Student: The target is Peptidase A31, a hydrogen uptake protein, with this sequence: MKITVLGIGNILLKDEGVGVRVVEHLKKYNLPKEVELIDGGTATASLFPIFTETDHLIVIDAVKGKMSPGTIYQLGLNDLMPTKKASISLHDLGLLEALDMAKKIGKSPRSVVIFGIEPKEIDWGMELTPEINQKLPEIIRLVTEKIEEFLNS

The starting design is a 66-residue minibinder: MKLDVKISEDGKMVIVSLDGEKYRQFFYEKEVARELARELRNAKTKEEVERIMKEYGLIRIVYDPQ

Computed backbone of the complex, before any changes:
Amino acid sequence: MKITVLGIGNILLKDEGVGVRVVEHLKKYNLPKEVELIDGGTATASLFPIFTETDHLIVIDAVKGKMSPGTIYQLGLNDLMPTKKASISLHDLGLLEALDMAKKIGKSPRSVVIFGIEPKEIDWGMELTPEINQKLPEIIRLVTEKIEEFLNS
Amino acid sequence: MKLDVKISEDGKMVIVSLDGEKYRQFFYEKEVARELARELRNAKTKEEVERIMKEYGLIRIVYDPQ
């Protein structure tokens, strides 16, 4: 069993880097051997080989859902697919393409969970806003709880 | 089933609470949000609500700082 925790985003744009920052913090944890942490940066289309080798994928990314900063969304694979009735203006097209490609060759992860974090500010800067930085413990708790859920399934 | 359905002030976001869990979606057209709200309010079972939410692409909120 392989559980991949993937942080994506641009750390040069304040809260857009939240996914990468979460992964950086998780490196300090004594995680189960089944867990691989990946800093995906902004090159999400190049992640295709990783998706073909993972059983459970957890993604952390900034997601603009028009809610209060620090709101955390949980998205599944079906929520990444556009519908005729709605769209989320939140997805990196490269991530979706890589996952769709893995699916087409029958090697997609068994499950995909995305924790989207509503940003306060996306602008030049190397640090999370205080508002989002203060939410890191909650984001980490949600990720570690999901890891345990997958290990016990 | 405890169901609450709200539409945002601008008419484009639907927020659903189902047995204490929150979901939302933004729609480009107000008419789609109104149709969703109507369908949810006419639903008779939790399974039917969940199916409608999946069809419209509602997204679960697992942490709300408010």

How does it sit on the target?

Tutor: All the structures and binding effects we discuss are computed predictions, not laboratory measurements. The binder's tail lies along a target strand, making backbone hydrogen bonds from R60 to target Q74 and from V62 and Y63 to target I72. The tail's I59, I61, V62 and P65 rest against that strand, while Y63 also reaches a target helix. Elsewhere, the binder's sheet meets target loops around K66 and A86, and its second helix meets target K85.

Student: Would a mutant with V32I and I59Y outcompete the starting design?

Tutor: No, it is predicted to lose. V32, in the first helix, only grazes target K85, whereas I59 nestles against target Y73 and L75. The mutant has no reliable pose. Tyrosine may be too bulky at 59, but the two changes cannot be separated here.

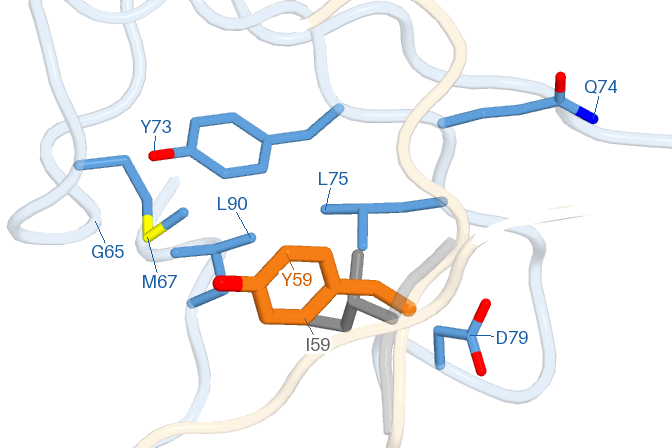
I59Y near target Y73 and L75, with the old side chain gray, the new one orange and target residues blue. Dashes in these pictures mark polar contacts in a single prediction; the description keeps to bonds found in a majority of the models.

Student: With K54L and E55Q in the second helix, is binding tightened or loosened?

Tutor: Seemingly neither, in the prediction. K54 only brushes target N78, E55 forms a salt bridge with target K85, and neither replacement keeps a steady contact. Binder Y56 also leaves that lysine, but binder Y28 gains packing and a backbone hydrogen bond there, which may compensate. The starting design stays.

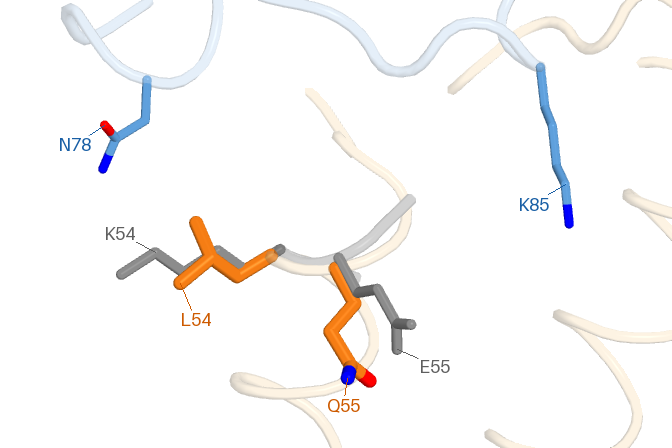
K54L and E55Q beside target N78 and K85.

Student: Do I59F and V62P in the tail make this a weaker binder?

Tutor: Yes, it is predicted to be weaker, with no dependable pose. Originally I59 touches target Y73 and L75, and V62 lies against target I72, Q74 and F115. Proline has no backbone NH and could disrupt the pairing with target I72, though the larger ring at 59 may also contribute.

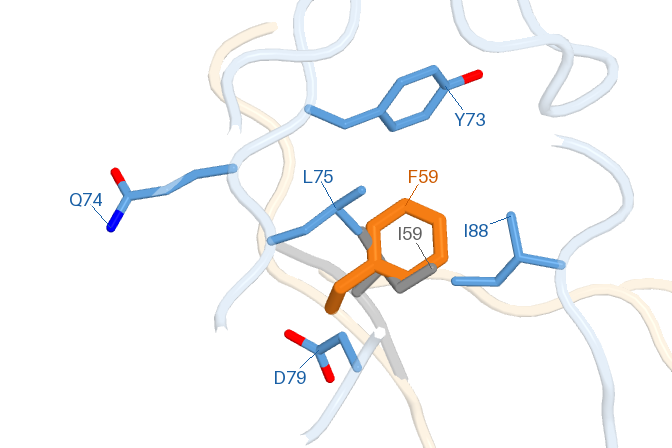
I59F laid onto the earlier design's pose, near target Y73 and L75.

Student: Would R60N with I61L outcompete the starting design?

Tutor: No, the expectation is that it would lose. R60 bonds to target Q74 through its backbone, and I61 leans on target Y73. The mutant's placement is uncertain. Asparagine and leucine both favor an extended strand less than the residues they replace, which might unsettle the tail.

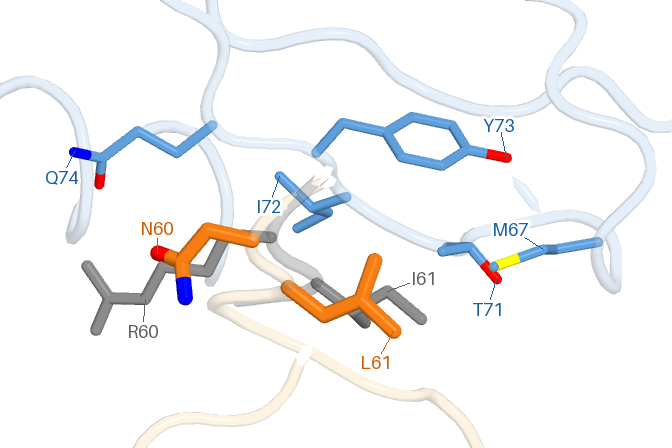
R60N and I61L beside target Y73 and Q74.

Student: Do M13Y and I61H tighten or loosen binding?

Tutor: They loosen it, going by the prediction. M13, on the second strand, lies against target K66 and M67, and I61 against target Y73. Both changes replace a greasy side chain with a more polar ring that may fit less well, but there is no trustworthy pose to check.

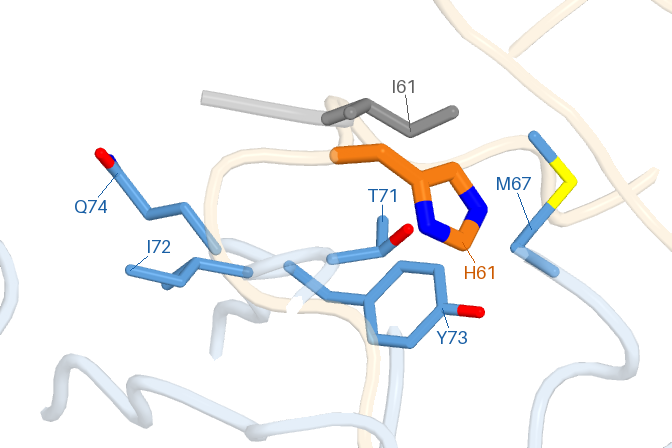
I61H laid onto the earlier design's pose, near target T71 and Y73.

Student: Is the binder weaker with Q25L and P65T?

Tutor: Yes, it is computed to be weaker. Q25, on the third strand, touches target A86, and P65 covers target G70 and T71. The new contacts are uncertain. Losing proline's rigidity could leave the tail's end floppier, although either change might be responsible.

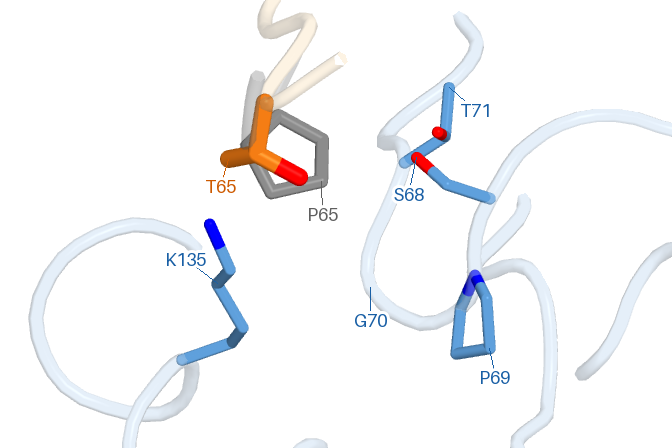
P65T beside target G70 and T71.

Student: Would Y28H with I59A beat the starting design?

Tutor: No, it is predicted to lose, so the start remains the best design so far. Y28, in a loop, touches target S87. Alanine at 59 would probably leave a gap where isoleucine meets target Y73 and L75, but that is inference, since this double mutant cannot be placed reliably.

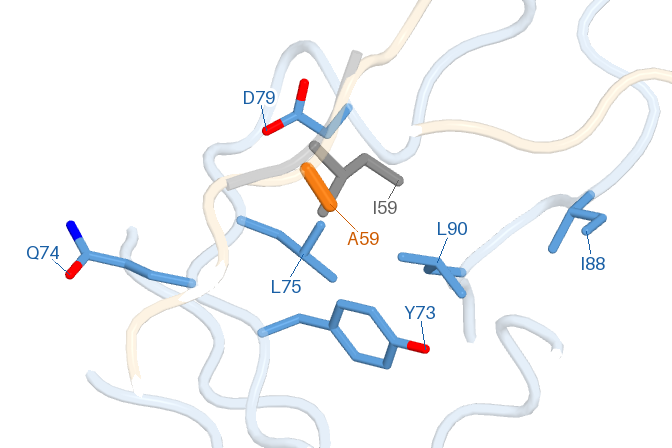
I59A near target Y73 and L75.

Student: With F26Y and Y28E, is binding tightened or loosened?

Tutor: Tightened, by the look of the prediction, and both changes are carried forward. On the third strand, Y26 keeps phenylalanine's contact with target K66 and adds target I88. Residue 28 shifts from target S87 to I88 too. Covering that hydrophobic side chain may help, but neither change can take sole credit.

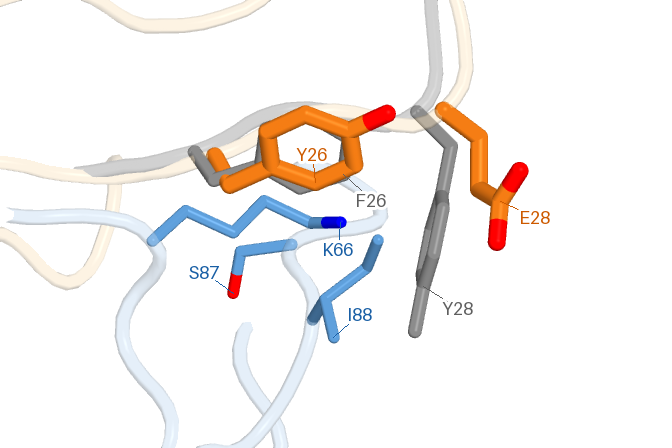
F26Y and Y28E with target K66, S87 and I88.

Student: Do Y26I and V62I weaken this new design?

Tutor: Yes, predicted binding is far weaker, and no clear pose emerges. Isoleucine at 26 may fail to span target K66 and I88 as the ring does. At 62, even one extra carbon might crowd target I72 and Q74 beside the backbone pairing.

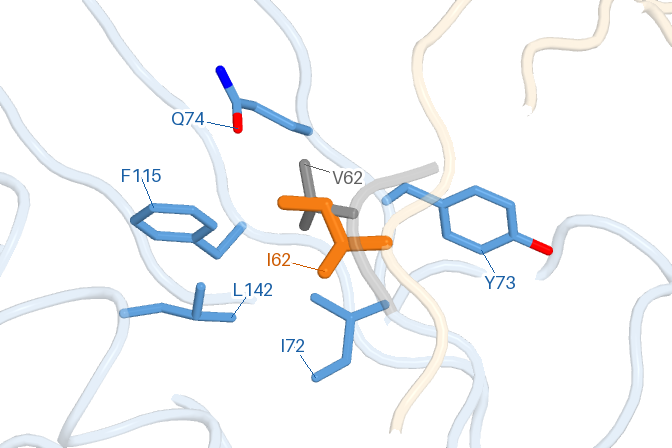
V62I near target I72, Q74, F115 and L142.

Student: Would Y56D with P65G outcompete the best design so far?

Tutor: No, it is expected to lose by a wide margin. Y56, in the second helix, rests on target K85, and P65 on target G70 and T71. The mutant has no convincing pose. Aspartate could attract a lysine, but removing both rings plausibly costs packing, and glycine adds flexibility.

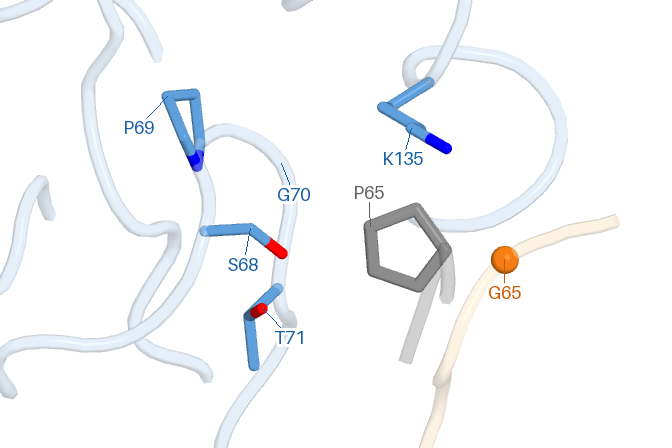
P65G beside target G70 and T71.

Student: Is binding tighter or looser with S8D and R24A?

Tutor: Tighter, as modelled, and both changes are kept. Loop residue 8 has no lasting target contact before or after. R24, on the third strand, hydrogen bonds to the backbone of target G65 and lies against target G65, Y73 and L90, whereas alanine merely skims target M67. Meanwhile binder I61 gains contact with target M67, and V62 with target L142. Removing the long arginine may let the tail settle, though an effect of the added negative charge is also possible.

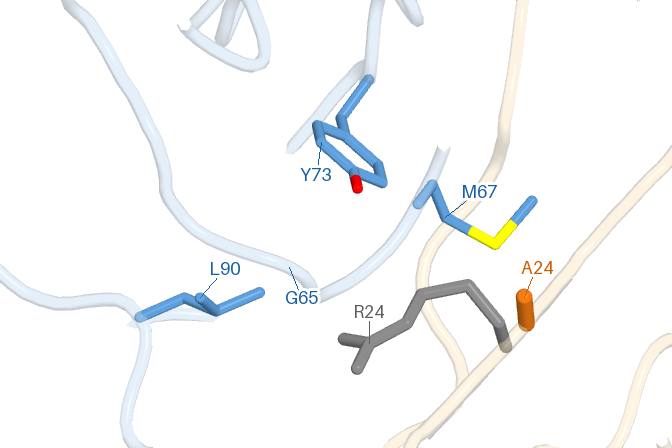
R24A among target G65, M67, Y73 and L90.

Student: Do M13K and Q25R make it a weaker binder?

Tutor: No, a stronger one by prediction, and this becomes the best design so far. K13 retains methionine's contact with target M67 and trades packing against target K66 for a hydrogen bond to its backbone. Lysine's greasy stem and polar tip may suit that loop. Q25 rests on target A86, while R25 only brushes target M67, A86 and I88.

Nearby, binder A24 settles onto target M67, E55 swaps its salt bridge for a backbone hydrogen bond to target T83, and F27 leaves target K85 and A86. With so much shifting, the gain belongs to the pair.

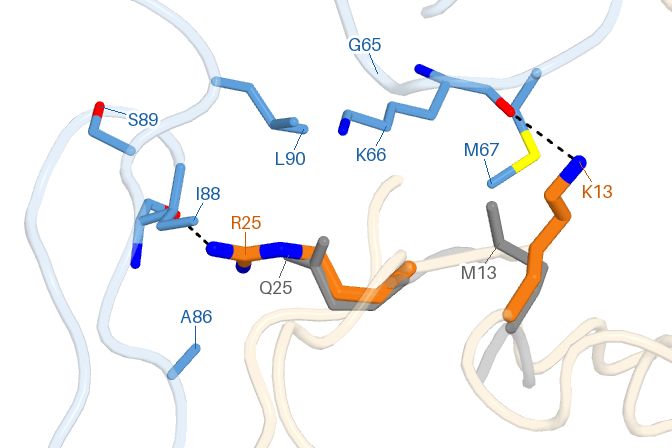
M13K and Q25R near target K66, M67, A86 and I88.

Student: Would E28I with Y63E outcompete that design?

Tutor: No, it is predicted to fall far behind, without a reliable pose. E28 by now has no steady contact, but Y63 lies against target I72, K135 and E138. Glutamate would remove the ring and put a negative charge near target E138, making it the likelier cause.

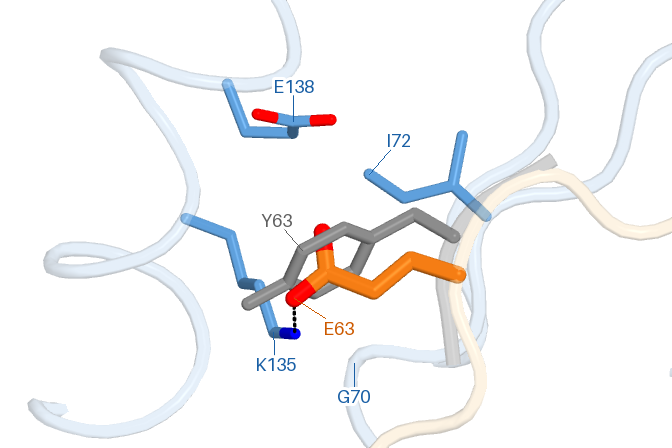
Y63E beside target I72, K135 and E138.

Student: With R25L and Y63F, does binding tighten or loosen?

Tutor: It loosens greatly in the prediction, and the contacts do not explain why. F63 keeps tyrosine's backbone bond and packing partners, while L25 touches target A86 and I88 more fully than arginine does. The tyrosine hydroxyl, the arginine charge or both may matter.

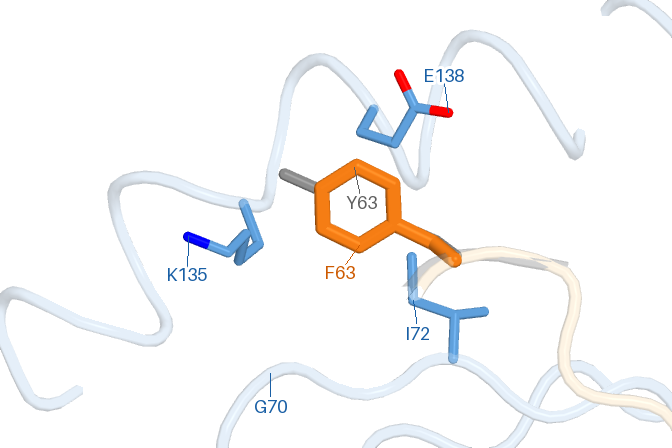
Y63F beside target I72, K135 and E138.

Student: Do I61Y and Y63K weaken the binder?

Tutor: Yes, it is expected to be much weaker, and its pose is unresolved. I61 now sits against target T71 and Y73, where tyrosine might be too large. Lysine at 63 gives up the ring against target I72 and could be repelled by target K135.

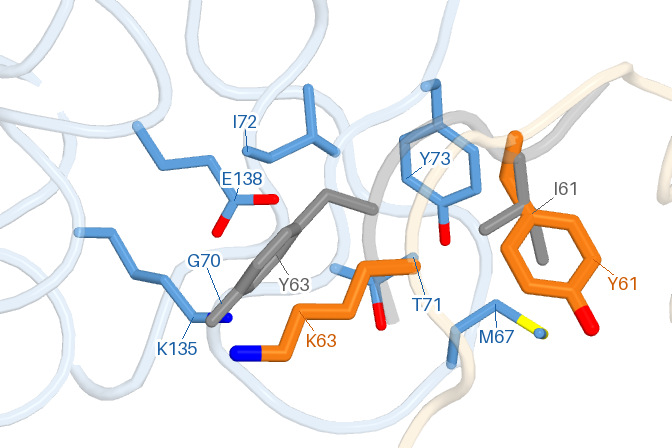
I61Y and Y63K near target T71, I72, Y73 and K135.

Student: Would S17D with K30R outcompete the best design so far?

Tutor: Plausibly not; they are predicted to be evenly matched, and the changes are not kept. Position 17 on the second strand and position 30 in the first helix make no steady target contact in either form, which fits the result.

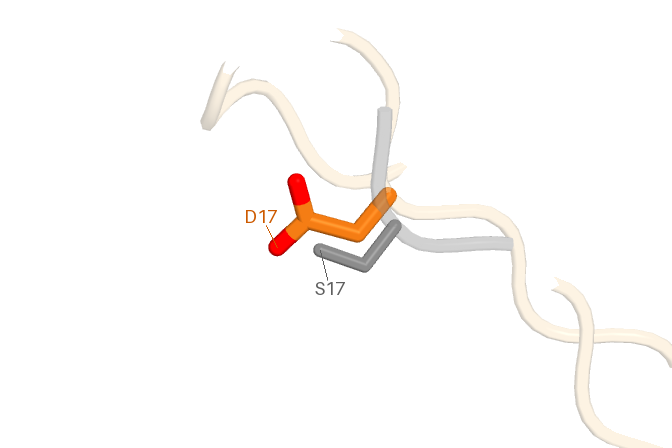
S17D, with no target residue close enough to be drawn.

Student: Do V32I and V49A, one in each helix, tighten or loosen binding?

Tutor: Seemingly neither, as computed, so they are left out. Neither valine holds a target contact; I32 just grazes target K85, and A49 adds none. This suggests that I59Y caused the earlier loss when paired with V32I, although the surrounding design differs.

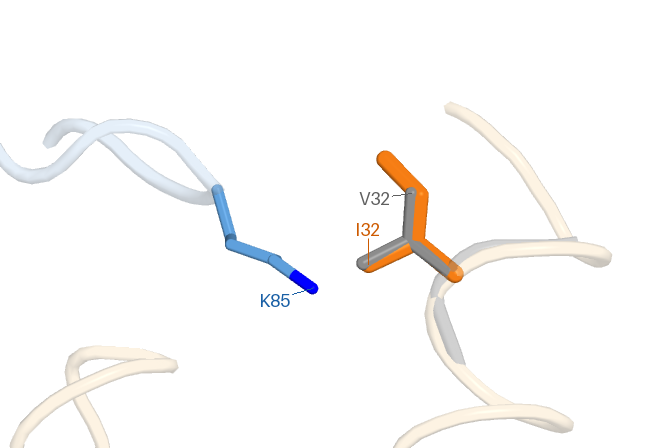
V32I near target K85.

Student: Which design is best overall?

Tutor: The one carrying S8D, M13K, R24A, Q25R, F26Y and Y28E: MKLDVKIDEDGKKVIVSLDGEKYARYFEEKEVARELARELRNAKTKEEVERIMKEYGLIRIVYDPQ

It is predicted to bind far better than the start, with moderate confidence in the modelled interface.

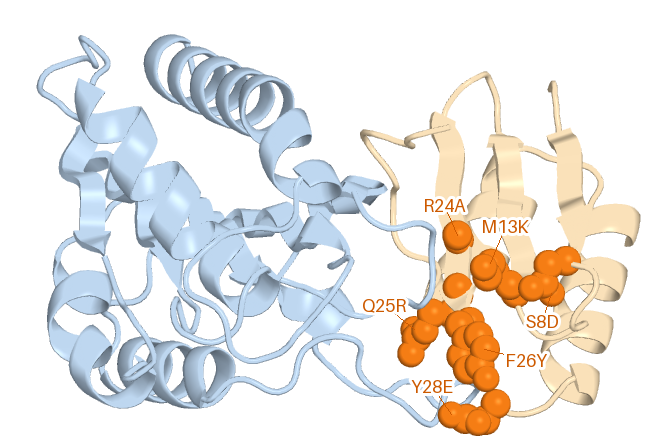
The final complex, with the target pale blue, the binder pale orange and side chains that differ from the start as orange spheres.

Student: What does this target want from a binder?

Tutor: The predictions favor an extended tail whose backbone at 60, 62 and 63 pairs with target Q74 and I72. Along it, they favor isoleucines at 59 and 61 against target Y73, valine at 62 toward target L142, tyrosine at 63 against target K135 and E138, and proline at 65 over target G70 and T71.

Facing target K66 and M67, they favor lysine at 13, a small residue at 24 and tyrosine at 26, with arginine alongside at 25. Binder E55 and Y56 meet target K85.

They disfavor mutants that put rings at 59 or 61, alanine at 59, proline or isoleucine at 62, or a charge at 63, or that remove the rings at 26, 56 or 65. Even phenylalanine at 63 cannot be assumed safe. Because the changes all come in pairs, each single-position preference remains an inference.